The target is a ferritin-like domain-containing protein from Methylorubrum, possibly just one domain of it.

Target sequence: MSAPGSLKDVYLDEMKDLWSANDQMTRAVQQLSDQASEPKLKQMLQDAVGGIGKHTDILKSLIEENGGTTSPEHCKGMEGLVTEALKHGIKEAPSDGRLRDVQIIAQYQRMSHYGLAGFGSAAAYAKALGKTDQESKLKTAVSEIYKGDEFASRLAESVERAAA

Starting nanobody, numbered sequentially along the chain: QVQLVESGGGLVQPGGSLRLSCAASGFTISDYAIGWYRQAPGKQRELVARFYNSSLTNYADSVKGRFTISGDNAKNTVYLQMNSLKPEDTAVYYCNAREFFLGLLDDEYYYWGQGTQVTVSS

A model of the two together, with the target as the first chain:
Amino acid sequence: MSAPGSLKDVYLDEMKDLWSANDQMTRAVQQLSDQASEPKLKQMLQDAVGGIGKHTDILKSLIEENGGTTSPEHCKGMEGLVTEALKHGIKEAPSDGRLRDVQIIAQYQRMSHYGLAGFGSAAAYAKALGKTDQESKLKTAVSEIYKGDEFASRLAESVERAAA
Amino acid sequence: QVQLVESGGGLVQPGGSLRLSCAASGFTISDYAIGWYRQAPGKQRELVARFYNSSLTNYADSVKGRFTISGDNAKNTVYLQMNSLKPEDTAVYYCNAREFFLGLLDDEYYYWGQGTQVTVSS
């Protein structure tokens, strides 16, 4: 793999990485939703599968708009996050549903913050490249990820309090 | 301005079929989790099917194999195909939309239709 030669290349590389990351996260989050005990957590995780899919469609559209190839590269960062999420939320999860939910929420938030940083960086690159409409779409994704995280934090407090 | 309009309910004999429609305006259905719920007299509203995107759906156990939820983005409409109907399927069917993230925090992104009656009787 060669180093990027321009900010446009950095931008395209970031979006391709996020595409791979989102595909991996979607599969992990669906599995975690099957293991969630609290109905609101299960609902949040299932909604997130839909929302991550929406964000992936935006990435594909923007890559094409910038003349990039539609060949995503495997995201090793998210691979590590998914491995930890499935370990703690499924393979080695507590049998107590409330403790399991605490672990699932923590792992969801780690994966979602990978996306928060990535989409935020992509939005900044789009801005620097003068691509105002693309920046706007990416900032909307950032706002949506952040709002999902806000709900996850509120739910975590409730579940943690009940488990204490 | 945001609106969900259900249609396609009616009276049908056991074993029959109906197709419910949920036409959305003021938002794009691909941005939302769309659910069909039902409420029989004297019972609580229960989830029947949920559509998140073309590759993810959920069904209540009581309707699996008989009901199919699908979407048509061009018409901004979600459908519930109901086959092999039973008297226990008699209920008012409601369409619900919730934006994937914002709808969990803000009622502005969380909507219900008015409902359509389905009656299954001999």

Every structure and effect on binding described here came from computation, not experiment.

Round 1 mutated the binder's Leu56 to Phe, in CDR2. The variant looked like a far worse binder than the starting design in the predictions. Leu56 had rested against the target's Val49. Phe is also hydrophobic, but larger and flatter, and the variant could not be placed reliably on the target, which left the cause unclear. The start remained the working design.

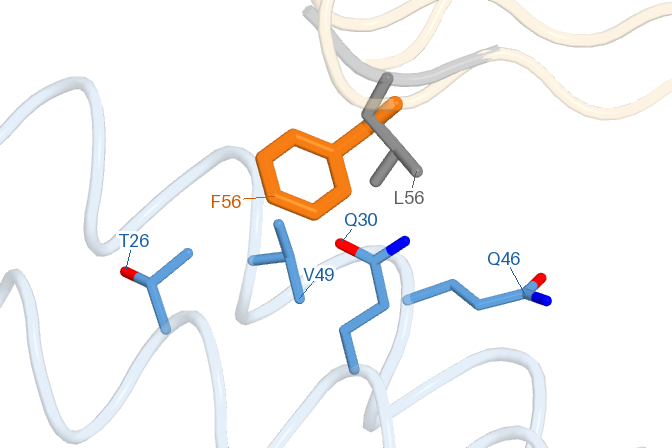
Leu56 to Phe, overlaid on the earlier pose near the target's Gln46 and Val49, with the old side chain gray, the new one orange and target residues blue. Dashes in these pictures mark polar contacts in a single prediction; a bond that most other predictions lack is treated as absent in the text.

Round 2 combined Asn53 to Tyr in CDR2 with Leu105 to Ala in CDR3. Predicted affinity fell sharply. Asn53 had only grazed the target's Gly50, whereas Leu105 had lain against its Lys147, Glu150, Phe151 and Arg154. Ala probably cannot cover that much surface, but with no dependable pose, the bulky Tyr was a suspect too.

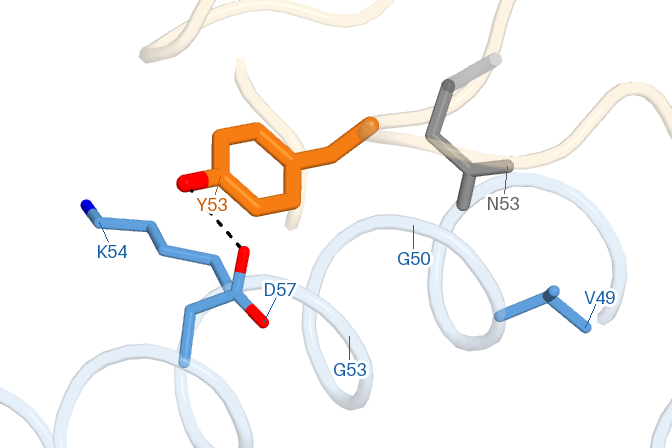
Asn53 to Tyr, near the target's Val49, Gly50 and Lys54.

Round 3 paired Asn53 to Asp with Leu104 to Phe in CDR3, giving a much weaker predicted hit than the working design. Leu104 had nestled against the target's Met44 and Phe151, a natural setting for a branched hydrocarbon. A rigid ring may have fitted poorly there, or the new charge at 53 may have been unwelcome. No clear binding mode emerged.

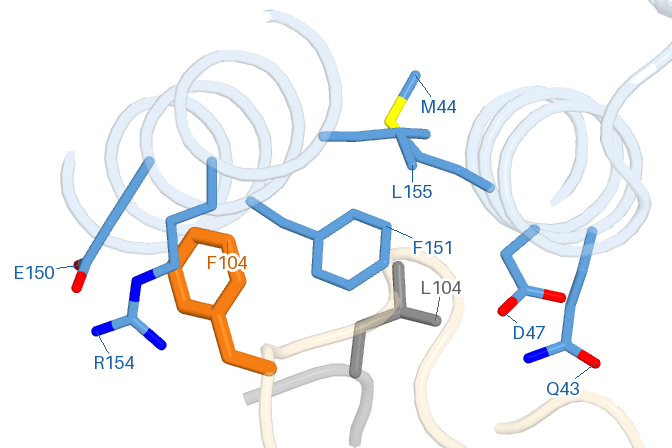
Leu104 to Phe, overlaid on the earlier pose beside the target's Met44 and Phe151.

Round 4 made Tyr32 to Leu in CDR1, Tyr52 to Phe in CDR2 and Asp107 to Gly in CDR3. This looked like a far poorer binder in the model, and its placement was uncertain. Only Tyr52 had held steady contacts, hydrogen bonding to the target's Gln46 and leaning on Gln46 and Asp47. Phe lacks the hydroxyl that probably made that bond, though the other mutations could have altered the loops.

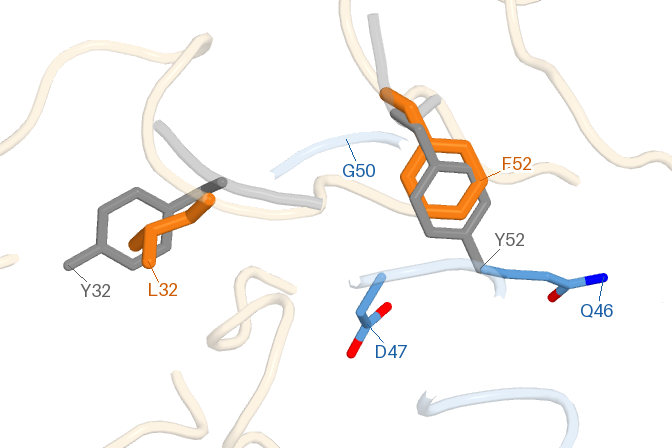
Tyr52 to Phe and Tyr32 to Leu, overlaid on the earlier pose with the target's Gln46, Asp47 and Gly50.

Round 5 tried Tyr52 to Asn alone. Computed affinity decreased, and the pose became unreliable. Asn can form hydrogen bonds, but it is much shorter than Tyr and has no ring to lay against the target's Gln46 and Asp47. Polarity alone did not seem to be enough here.

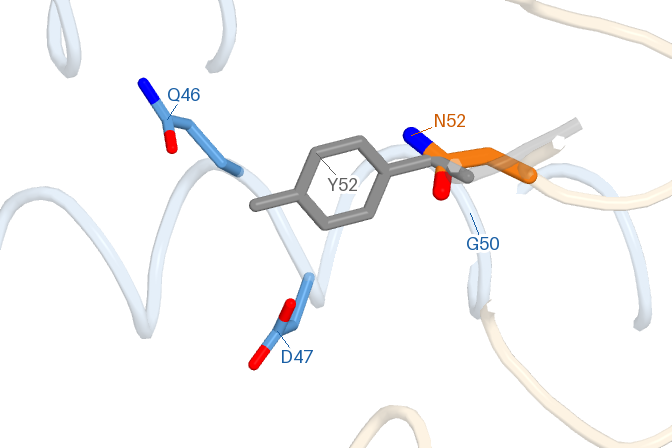
Tyr52 to Asn, beside the target's Gln46, Asp47 and Gly50.

Round 6 brought together Arg50 to Thr and Asn53 to Gln in CDR2, and Arg98 to Asn in CDR3. The result was a far weaker hit in the calculations, with no settled pose. Arg50 and Asn53 had only brushed the target, but Arg98 had touched its Gln43 and formed a salt bridge with its Asp47. Short, neutral Asn cannot replace that charge pair, a plausible cost that was not tested separately.

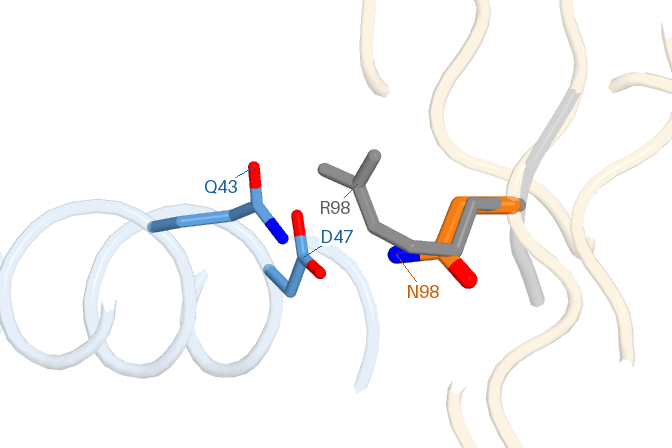
Arg98 to Asn, overlaid on the earlier pose near the target's Gln43 and Asp47.

Round 7 changed only Asn53 to Ile. The variant was predicted to bind far worse than the working design and had no trustworthy pose. The faint contact between Asn53 and the target's Gly50 hardly explained this. Since every replacement at 53 had accompanied a large drop, Asn may have helped shape CDR2, as it often does in tight turns.

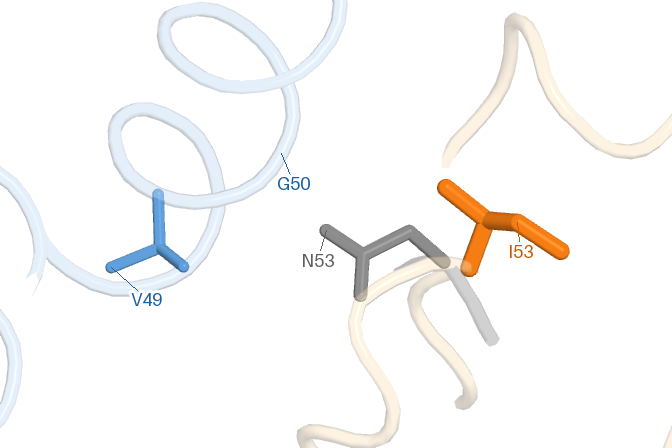
Asn53 to Ile, next to the target's Val49 and Gly50.

Round 8 made Phe101 to Gln and Leu105 to Asp, both in CDR3. Expected affinity dropped steeply, and no convincing complex formed. Phe101 had sat among the target's Ala48, Gly51, His55, Glu144 and Gly148, where the small residues leave room for a ring. Both mutations swapped hydrophobic bulk for polarity, and Asp105 could also have put a negative charge near the target's Glu150.

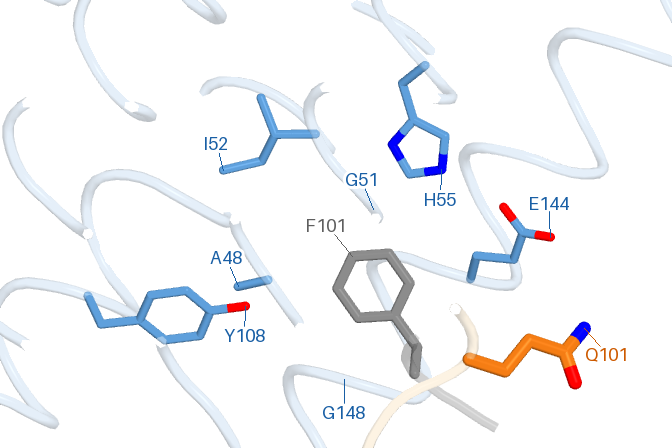
Phe101 to Gln, among the target's Ala48, Gly51, His55, Glu144 and Gly148.

Round 9 joined Asn58 to Thr in CDR2 with Phe100 to Ser in CDR3, yielding a much weaker modelled hit that could not be positioned reliably. Asn58 had hydrogen bonded to the target's Gln46, and Phe100 had covered its Asp47, Gly50 and Gly51. Glycines leave a helix surface open to a flat ring, so tiny Ser may have left a gap, although Thr58 could have contributed.

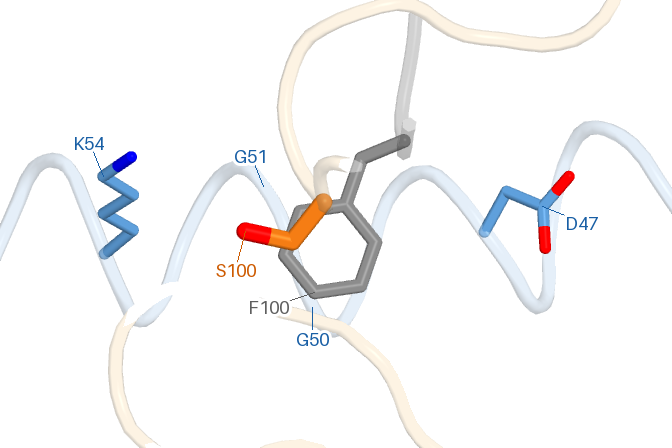
Phe100 to Ser, by the target's Asp47, Gly50 and Gly51.

Round 10 tested Asn58 to Asp with Leu104 to Thr. The pair looked like a far worse binder computationally, again without a clear pose. Thr offers less hydrophobic surface than Leu to the target's Met44 and Phe151, while Asp put a charge on the side chain that had met its Gln46. Either could have mattered, and the working design was still the start.

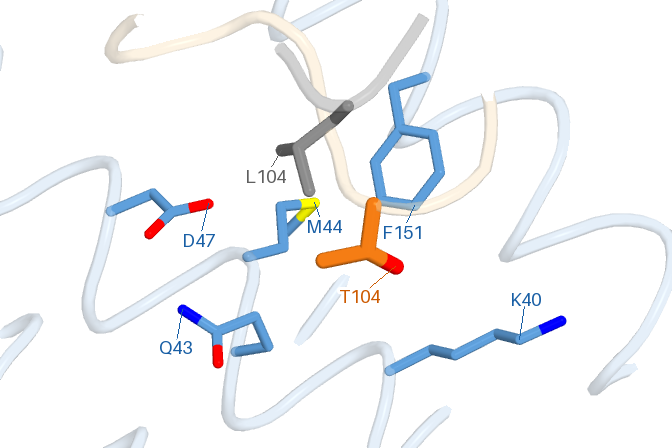
Leu104 to Thr, near the target's Gln43, Met44 and Phe151.

Round 11 mutated Glu108 to Lys in CDR3. Predicted affinity increased, and the variant became the working design. Neither side chain touched the target steadily, and the binder's Phe101 actually lost contact with the target's Ala48 and Gly148, so contacts did not account for the gain. The charge reversal may have acted at a distance or shifted the loop.

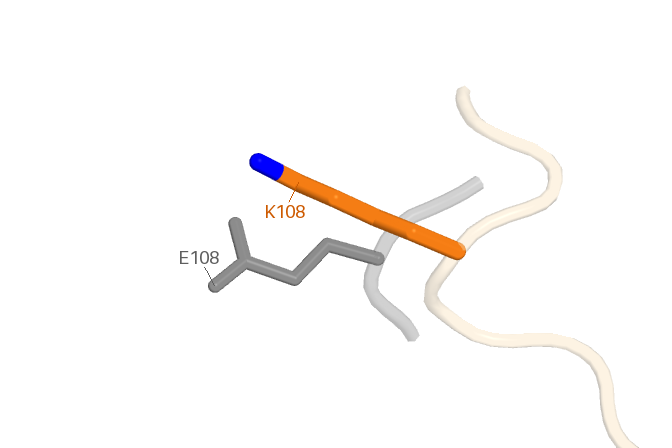
Glu108 to Lys, with no target residue close enough to be drawn.

Round 12 added Asp31 to Asn in CDR1, Leu56 to Thr in CDR2 and Leu102 to Lys in CDR3. This was a weaker predicted hit than the Lys108 working design and was dropped. The salt bridge from Asp31 to the target's Lys54 became a hydrogen bond, and Thr56 kept the target's Val49 but lost its Gln46. Lys102 gave up the contact Leu had made with the target's Lys147, perhaps through charge repulsion.

Elsewhere, the binder's Phe101 left the target's Gly51 and His55 for Met44 and a backbone hydrogen bond to Asp47. The binder's Ser30 also reached the target's Lys54, but these new contacts apparently did not make up for the losses.

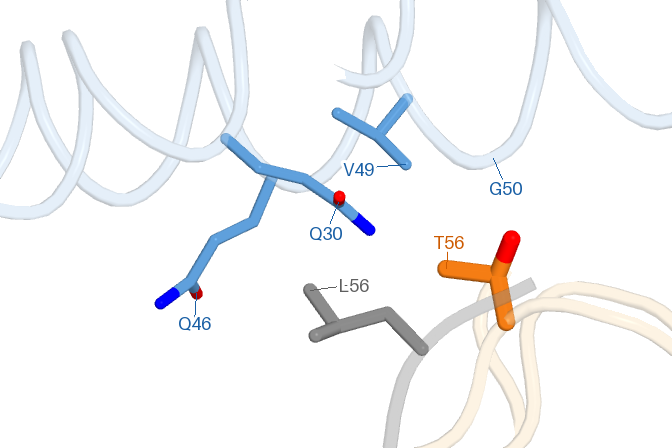
Leu56 to Thr, near the target's Gln30, Gln46 and Val49.

Round 13 made Tyr52 to Phe, Ser55 to Ala and Leu56 to Tyr, all in CDR2. The model saw a far worse binder than the working design and found no firm pose. Ser55 and Leu56 had both touched the target's Val49, with Leu56 also reaching Gln46. As in round 4, losing the Tyr52 hydroxyl was a possible cause, but it was never tested alone.

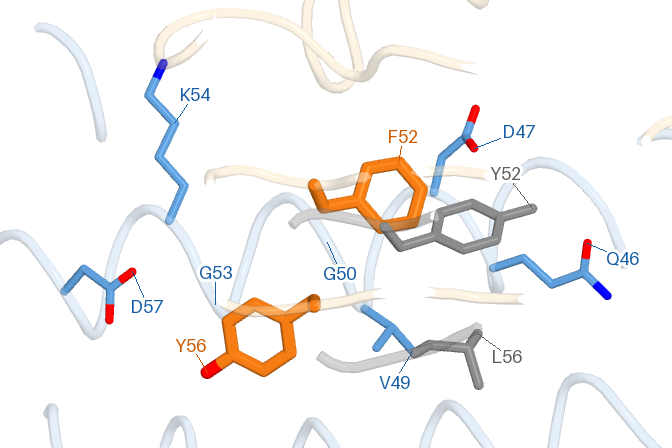
Tyr52 to Phe and Leu56 to Tyr, with the target's Gln46, Asp47, Val49 and Gly50.

Round 14 combined Ser55 to Gln with Leu56 to Phe. Computed affinity rose, and both mutations entered the working design. Gln55 lost Ser's contact with the target's Val49, while Phe56 lay against Gln46 and Val49 as Leu had, perhaps covering them more fully. The same Phe had fared very badly in round 1, without Gln55 or Lys108, so its effect appeared to depend on the surrounding sequence.

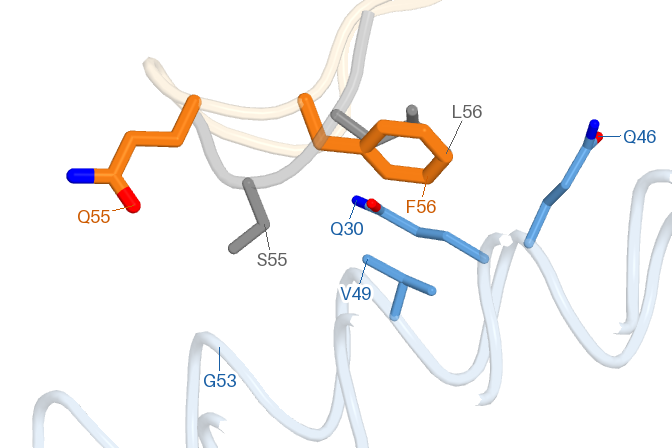
Leu56 to Phe and Ser55 to Gln, near the target's Gln30, Gln46, Val49 and Gly53.

Round 15 tried Phe56 to Ile, Arg98 to Asn and Phe101 to Trp. It produced a far weaker predicted hit with an uncertain pose and was set aside. Ile removed the ring from the target's Gln46 and Val49, and Asn could not keep the salt bridge to its Asp47. Trp may have been too large for the space by the target's Gly51, His55 and Glu144. None could be singled out.

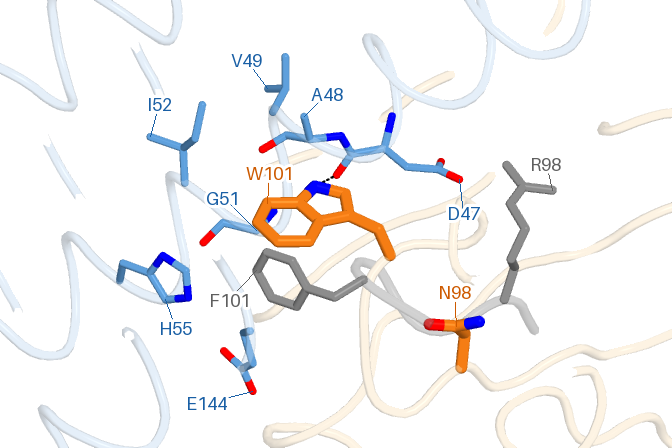
Phe101 to Trp and Arg98 to Asn, with the target's Asp47, Gly51, His55 and Glu144.

Round 16 made Ser54 to Arg, Gln55 to Ser and Asn58 to Lys in CDR2. The variant looked like a better binder in the predictions and became the working design. Asn58 had by then only skimmed the target's Gln46, whereas the longer, positive Lys formed a salt bridge with its Asp34. Positions 54 and 55 made no steady contact before or after, and the binder's Tyr52 lost touch with the target's Gly50. The new bridge was the most visible explanation, though the added charge of Arg54 may also have helped.

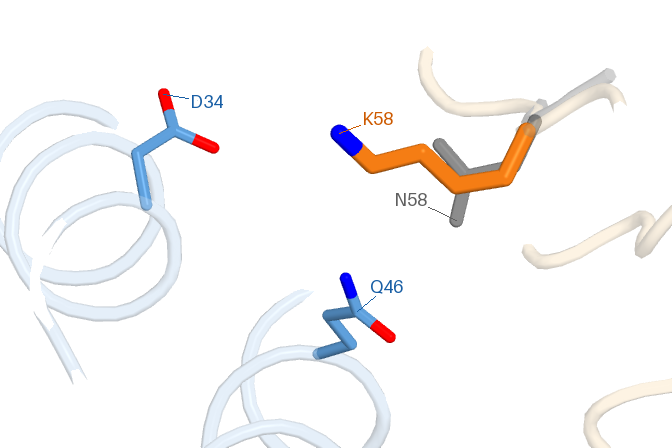
Asn58 to Lys, with the target's Asp34 and Gln46.

That variant was the best overall, with a confidently modelled interface and far better predicted binding than the start. It carried Ser54 to Arg, Leu56 to Phe, Asn58 to Lys and Glu108 to Lys.

Final sequence: QVQLVESGGGLVQPGGSLRLSCAASGFTISDYAIGWYRQAPGKQRELVARFYNRSFTKYADSVKGRFTISGDNAKNTVYLQMNSLKPEDTAVYYCNAREFFLGLLDDKYYYWGQGTQVTVSS

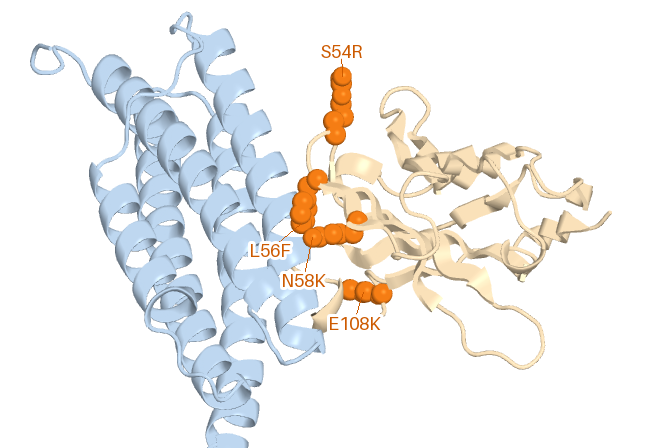
The final complex, with the target pale blue, the binder pale orange and side chains that differ from the start as orange spheres.

On this helical surface, the predictions favored a hydrophobic CDR3. That meant Phe100 over the target's Gly50 and Gly51, Phe101 by its Gly51, His55 and Glu144, Leu102 on its Lys147, and Leu104 and Leu105 around its Phe151. In CDR2 they favored Tyr52, with both a ring and a hydroxyl for the target's Gln46, and, in the later sequence context, Phe56 against its Gln30, Gln46 and Val49.

Around that core they favored complementary charges: the binder's Asp31 with the target's Lys54, Arg98 with Asp47, and Lys58 with Asp34. Lys108 helped without steady contact and was the only gain traced to a single mutation.

The predictions argued against replacing Tyr52 or Asn53, giving up the salt bridges, or making the hydrophobic CDR3 residues smaller, more polar or bulkier. Only the warnings at 52 and 53 came from single mutations, while the others rested on combinations and are less certain.